# Nanobody binding to a Luteibacter Hsp90 ATPase activator homologue

The target was the Activator of Hsp90 ATPase homologue 1/2-like C-terminal domain-containing protein from Luteibacter.

Target sequence: MPRVTVTYHFAHPAKVVHAAWLDQDTAGQWLFATPEGRMLEVAIDPRIGGSFRIVERRAEGDILHTGTYWEIAPPTVLEFTFQVPHYDKDAVQVRIGIVDVNGGCHLTLNHEVAEPAREAVEQGWRTIFENLDRMLSRGPNLR

Starting nanobody, numbered sequentially rather than by an antibody scheme: QVQLQESGGGLVQAGGSLRLSCAASGNISISRITGWYRQAPGKEREFVAAILRDDDTVYADSVKGRFTISRDNAKNTVYLQMNSLKPEDTAVYYCASGLGRYWGQGTQVTVSS

Co-folded model of the target and the binder:
């Protein structure tokens, strides 16, 4: 299966970025969030064999993002199956590696994808990482 | 409405110590991921330290060995003990909880040589 690789630099430690993926309280602000969407459900069972459900109401319907965790090794590794049933896509494997670097951390995501979807998947994840970066850097004058 | 309140800032000589407090009120719990950020004049805000839900901690390299973050759940308060302070630690220090969902208004720390 072909894979898409997306990389992103965060000005935050790997431990913080890794924890954000598994934090039920805040995941709905960035993970699979769209500008016009409204999160309806964010449920995360953060253990190997646990599952996640993230449902966002969008113009095209209520979009479920779901999967099962295969590896959780903070702060460096997160691996899970990923499916968005609305688009009738089979579940795929996503693997995330995070390493501390000077001034923050470097995240590398690998996602199984069929060729026609490569660019859309890359852009989708890059947007999601930009959302996380914005949330972590929000500051006291927001909300 | 501010529901995180920082305190303990002030003027201190290089080599000195300060203890910052971040007290949460209302329905905010500091058992969430809670941390400290700082912003010096003319610089971008930067990460200082965080305490995770399981009490594991993480520090910026520039403060490791000098700063200690801790949490008192009974008082709903997070602390930052700052030792061996340097002029480059001069900044406004902000408490943030919930990975940036809640922020305090900041407390000034000024370290003179």
């Amino acid at each position: 299966m072909p894979r898409v690789t997306v990389t992103y630099h965060f000005a935050h430690p790997a431990k913080v970025v890794h924890a954000a993926w598994l934090d039920q309280d805040t995941a709905g602000q960035w993970l699979f969030a769209t500008p016009e969407g409204r999160m309806l459900e964010v449920a995360i069972d953060p253990r190997i064999g646990g599952s996640f459900r993230i449902v966002e109401r969008r113009a095209e319907g209520d979009i479920l993002h779901t999967g099962t965790y295969w590896e959780i090794a903070p702060p460096t590794v997160l691996e899970f199956t990923f499916q968005v049933p609305h688009y009738d896509k089979d579940a795929v494997q996503v693997r995330i590696g995070i390493v501390d670097v000077n001034g923050g951390c470097h995240l590398t995501l690998n996602h199984e994808v069929a060729e026609p979807a490569r660019e859309a998947v890359e852009q989708g994840w890059r947007t999601i990482f930009e959302n996380l970066d914005r949330m972590l850097s929000r500051g006291p004058n927001l909300r | 409405q501010v529901q995180l309140q920082e305190s303990g800032g002030g003027l201190v000589q290089a080599g000195g110590s300060l203890r910052l407090s971040c007290a949460a009120s209302g329905n905010i719990s500091i058992s969430r991921i809670t941390g400290w950020y700082r912003q010096a004049p003319g610089k971008e805000r930067e990460f200082v330290a965080a305490i995770l839900r399981d009490d594991d901690t993480v520090y910026a390299d520039s403060v490791k060995g000098r700063f200690t973050i801790s949490r008192d759940n009974a008082k709903n308060t997070v602390y930052l003990q700052m030792n061996s302070l340097k002029p480059e630690d001069t900044a406004v220090y902000y408490c943030a909880s919930g990975l940036g969902r809640y922020w305090g208004q900041g407390t000034q720390v000024t370290v003179s040589s």

All structures and binding effects here, however plausible, were computed rather than measured.

## CDR3 and position 53 of CDR2

With G98->R + G100->R, the binder was expected to bind far less tightly than the starting design, the first parent. In CDR3, G98 had grazed target T26, and G100 had grazed target M135 and R138. The variant had no reliable docked position. Arginines may have crowded the loop or restricted its backbone, but neither change could be blamed alone.

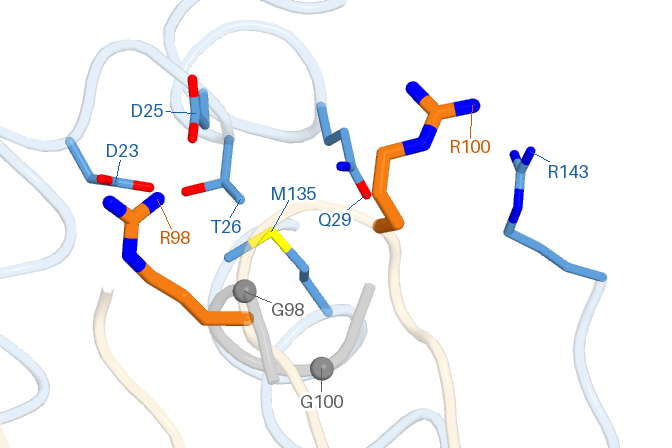
G98->R + G100->R laid onto the parent's pose, with old side chains in gray, new ones in orange and target residues, including D23, T26 and M135, in blue. Each close-up shows one of several predicted models, with close polar atoms joined by dashes; a bond that most other predictions lack is treated as absent in the text.

R53->W + G98->S presumably made the binder far inferior to the parent. R53 in CDR2 had formed salt bridges with target D23 and D25, which tryptophan cannot do, while serine added a side chain near target T26. No convincing complex emerged, and the lost positive charge was one plausible cause.

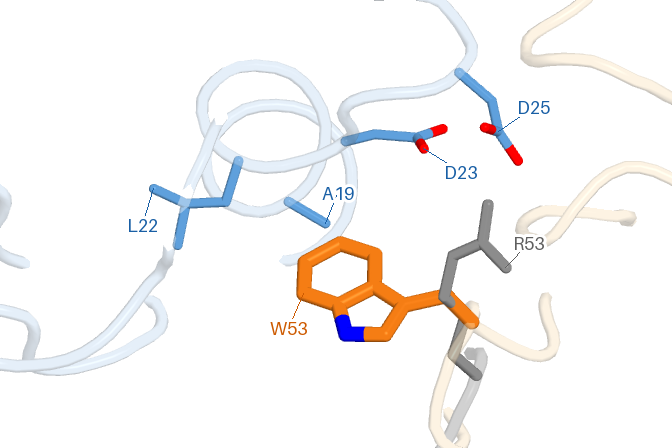
R53->W beside target A19, L22, D23 and D25.

With L99->R + G100->V in place, the binder was predicted to underperform the parent badly. L99 in CDR3 had nestled against target A20, D23, M135 and L136, a largely nonpolar patch where a charge would be costly to bury. Valine also replaced the flexible glycine next door. The variant could not be placed with confidence, and either change might have been responsible.

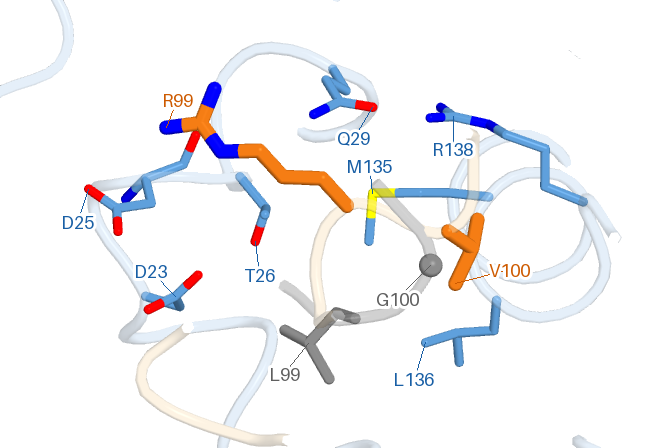
L99->R + G100->V laid onto the parent's pose, near target D23, M135, L136 and R138.

R53->K was computed to be favorable for binding, and this variant became the parent. Lysine made the same salt bridges to target D23 and D25 as arginine had. A positive charge suited this acidic pair, although the contacts did not explain why lysine did better.

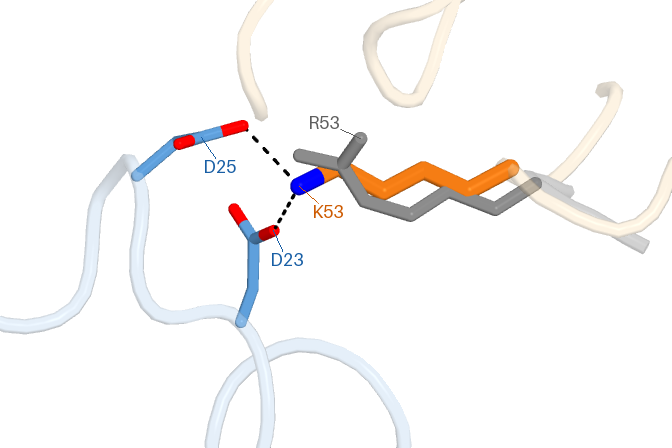
R53->K beside target D23 and D25.

## CDR3 and the CDR2 stretch from 53 to 58

For G98->L + R101->L, the prediction was greatly weakened binding relative to the parent. G98 had lightly touched target T26, while R101, also in CDR3, had rested against target Q29 and made a backbone hydrogen bond to target R138. Without a dependable model of the new complex, the effects of the leucines could not be traced.

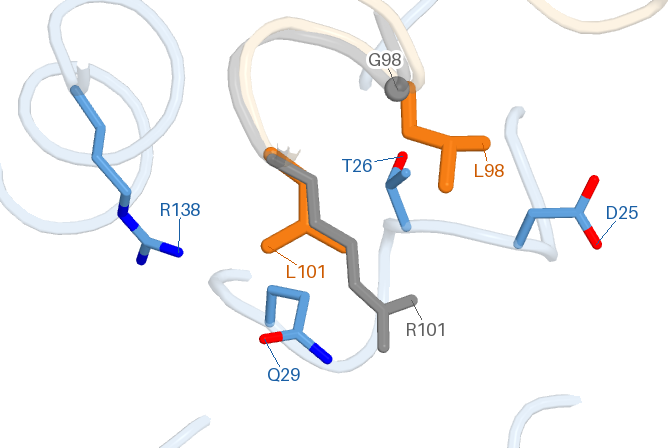
G98->L + R101->L near target D25, T26, Q29 and R138.

The binder was next altered by V58->D + R101->K, and its modelled grip loosened sharply. V58 in CDR2 had packed against target P13 and K15. Aspartate kept only K15 and sat near target D100, where like charges probably repelled. K101 merely brushed target Q29 and R138, without the backbone hydrogen bond, and binder L99 lost contact with target M135.

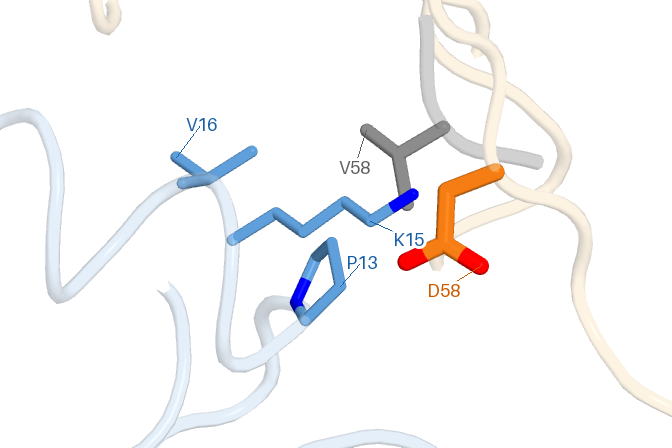
V58->D beside target P13, K15 and V16.

With D56->K + L99->F, the binder was expected to bind much less tightly than the parent. D56 in CDR2 had packed against target K15 and formed a salt bridge with it, so reversing the charge likely turned attraction into repulsion. Phenylalanine also added bulk at the nonpolar patch. No trustworthy binding arrangement was found.

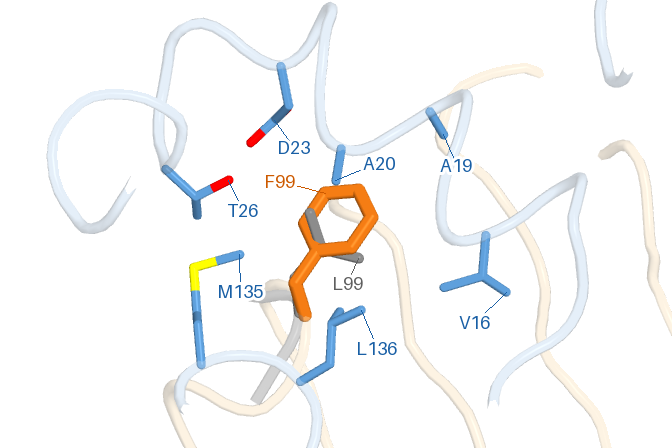
L99->F among target V16, A19, A20, D23, T26, M135 and L136.

K53->S + V58->A presumably left the binder far inferior to the parent. The short, neutral serine lost the salt bridges to target D23 and D25, whereas alanine still reached target P13 and K15, making position 53 the likelier cause. Elsewhere, binder R45 lost its hydrogen bond to the backbone of target S137, and binder Y94 left target P140. New packing of binder R32 on target D25 and binder F47 on target H12 did not compensate.

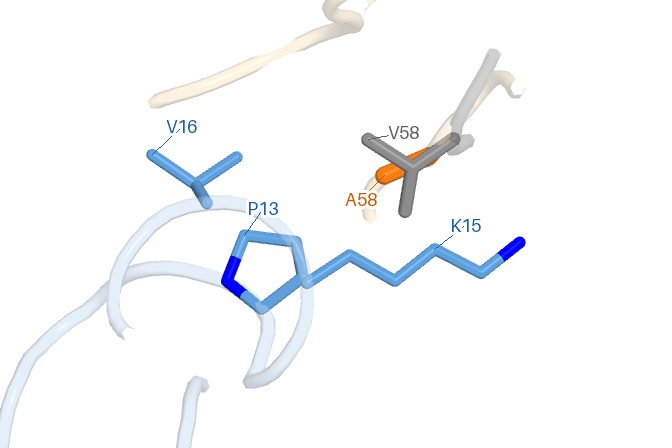
V58->A beside target P13, K15 and V16.

With V58->T + R101->L in place, the binder was predicted to outperform the parent, and both changes were carried forward. Threonine, similar to valine in shape, kept the packing against target P13 and K15. L101 retained target Q29 and the backbone hydrogen bond to target R138, and also reached target T26. That broader contact may have outweighed binder L52 parting from target K15, though neither change was tested alone.

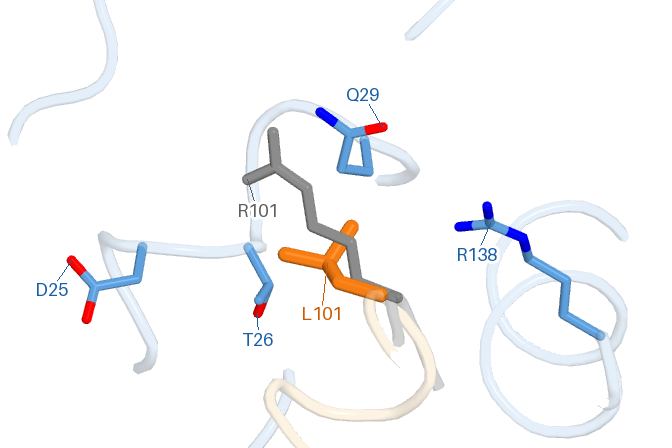
R101->L near target D25, T26, Q29 and R138.

G98->L alone was computed to be strongly unfavorable. The parent's glycine had only skimmed target T26, yet with leucine the binder had no well-defined placement. In this parent, the loop may have lacked room for a bulky side chain.

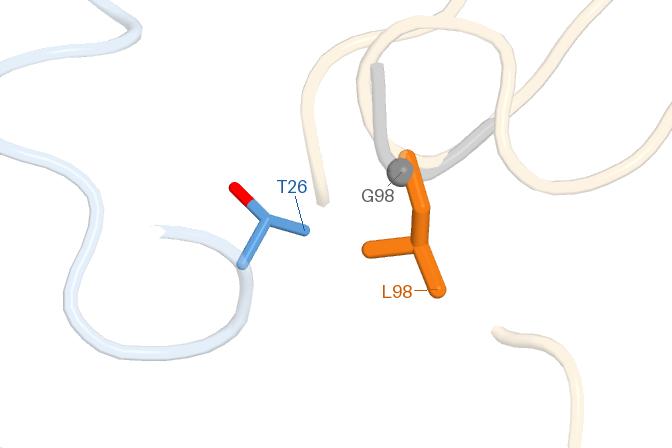
G98->L beside target T26.

## CDR1 and its neighboring loops

The binder was altered by R32->G + G98->N, which tightened its predicted grip and gave a new parent. R32 in CDR1, originally salt-bridged to target D25, by then only brushed target D25 and T26, and glycine made no lasting contact. N98 touched target T26 as lightly as glycine had. The gains lay elsewhere, with binder I33 packing against target A19 and binder L101 against target M135. Removing the arginine may have made room for N98 and let the loops settle.

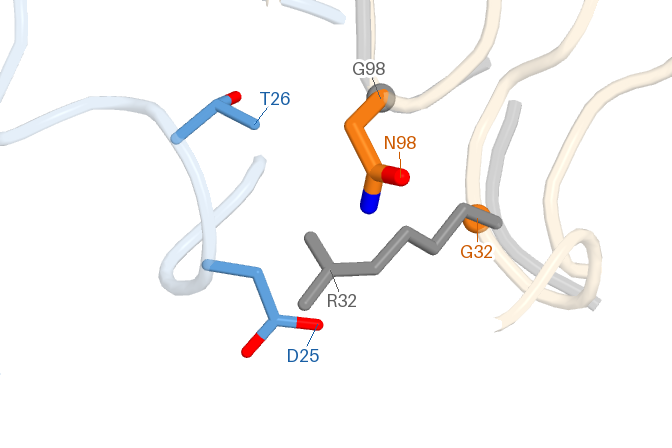
R32->G + G98->N near target D25 and T26.

With I33->D + L52->Y, the binder was expected to bind far less tightly than the parent. I33 in CDR1 and L52 in CDR2 had both rested on target A19, with L52 also meeting target K15 in this parent. The variant yielded no credible complex. A charge and a large ring probably made poor partners for the alanine's small nonpolar surface.

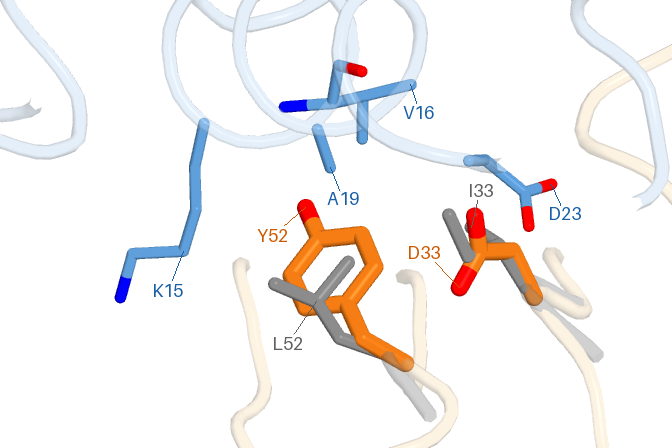
I33->D + L52->Y laid onto the parent's pose, near target K15, V16, A19 and D23.

## CDR3 against the target helices

L99->T presumably made the binder far inferior to the parent. Threonine still touched target M135 and gained packing and a hydrogen bond with target T26, but it gave up target A20, D23 and L136. This single change suggested that a polar contact could not replace leucine's coverage of the patch.

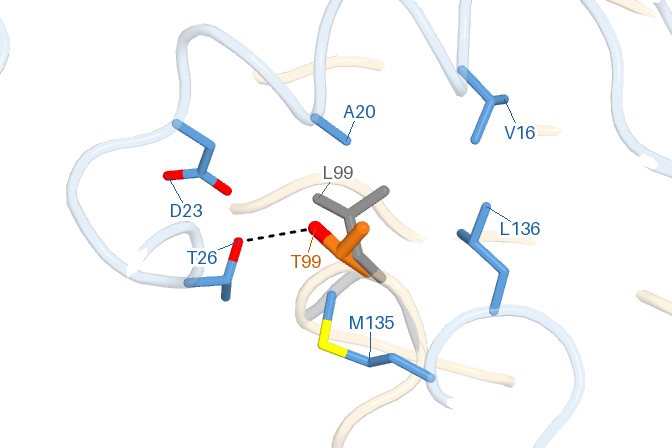
L99->T among target V16, A20, D23, T26, M135 and L136.

With T58->L + L99->F in place, the binder was predicted to underperform the parent. Both positions kept their partners, with L58 adding target V16 and F99 adding target V16, A19 and T26. However, binder I33 moved from target A19 to V16, binder L52 lost target A19, and binder K53 lost its salt bridge to target D25. The larger side chains seemed to gain contact at their neighbors' expense.

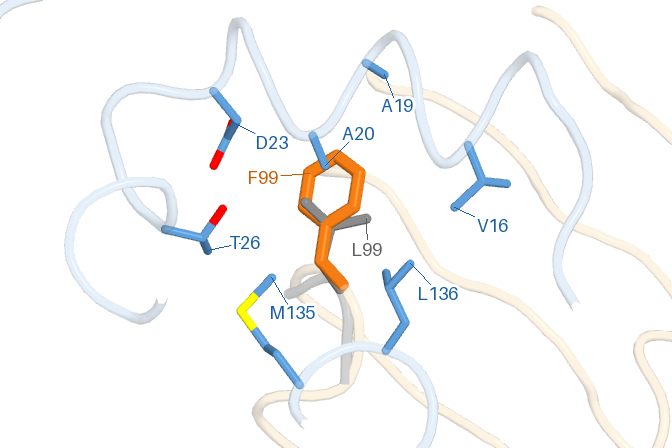
L99->F among target V16, A19, A20, D23, T26, M135 and L136.

G100->R + L101->P was computed to be strongly unfavorable relative to the parent. R100 packed against target Q29, where glycine had only grazed target M135 and R138. Proline lost leucine's packing against target T26, Q29 and M135, along with the backbone hydrogen bond to target R138, and just skimmed target M135 and G139. The binder shifted, bringing its W103 onto target N141. Proline's rigid backbone and missing amide hydrogen may have contributed, as may the loss of glycine.

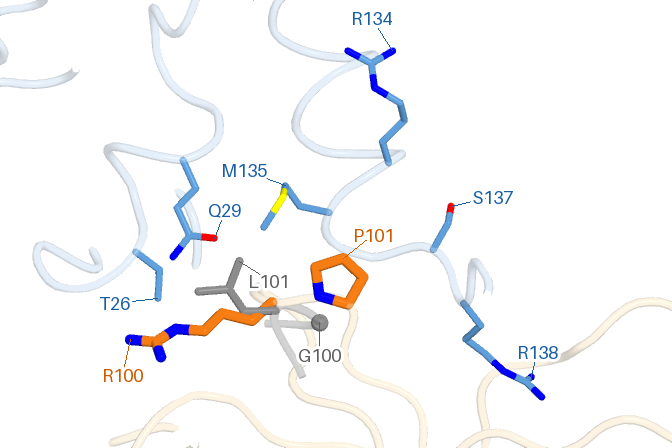
G100->R + L101->P near target T26, Q29, M135 and R138.

## The whole interface

The best design carried R32->G + R53->K + V58->T + G98->N + R101->L. It was predicted to bind far better than the starting nanobody, with a confidently modelled interface.

Final sequence: QVQLQESGGGLVQAGGSLRLSCAASGNISISGITGWYRQAPGKEREFVAAILKDDDTTYADSVKGRFTISRDNAKNTVYLQMNSLKPEDTAVYYCASNLGLYWGQGTQVTVSS

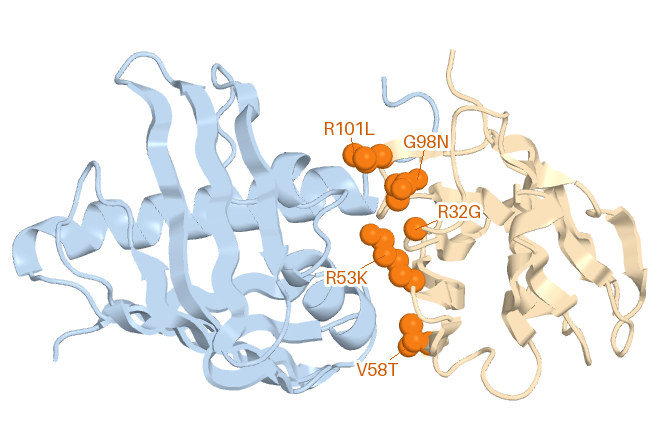
The final complex, with the target in pale blue, the binder in pale orange and side chains that differ from the start as orange spheres.

The predictions favored complementary charges in the binder's CDR2: lysine at 53 facing target D23 and D25, and aspartate at 56 facing target K15. They also favored moderately sized, uncharged side chains for packing. Binder L99 covered the patch around target A20, M135 and L136, while binder L101 lay along target T26, Q29 and M135 with its backbone bonded to target R138. Binder I33 and L52 covered target A19, and binder T58 met target P13 and K15.

The binder's framework, which was never varied, supplied much of the rest. Its Y37 and F47 lay on target H12 and P13, its Y94 and W103 on the target loop around P140, and its R45 and Q105 formed hydrogen bonds to target S137 and N141.

The predictions disfavored variants that removed or reversed those CDR2 charges, placed an acid at binder position 33 or 58, replaced L99 or G100, or put proline at 101, though most of this evidence came from paired changes. At binder position 98 they favored keeping glycine, except when asparagine came together with glycine at 32.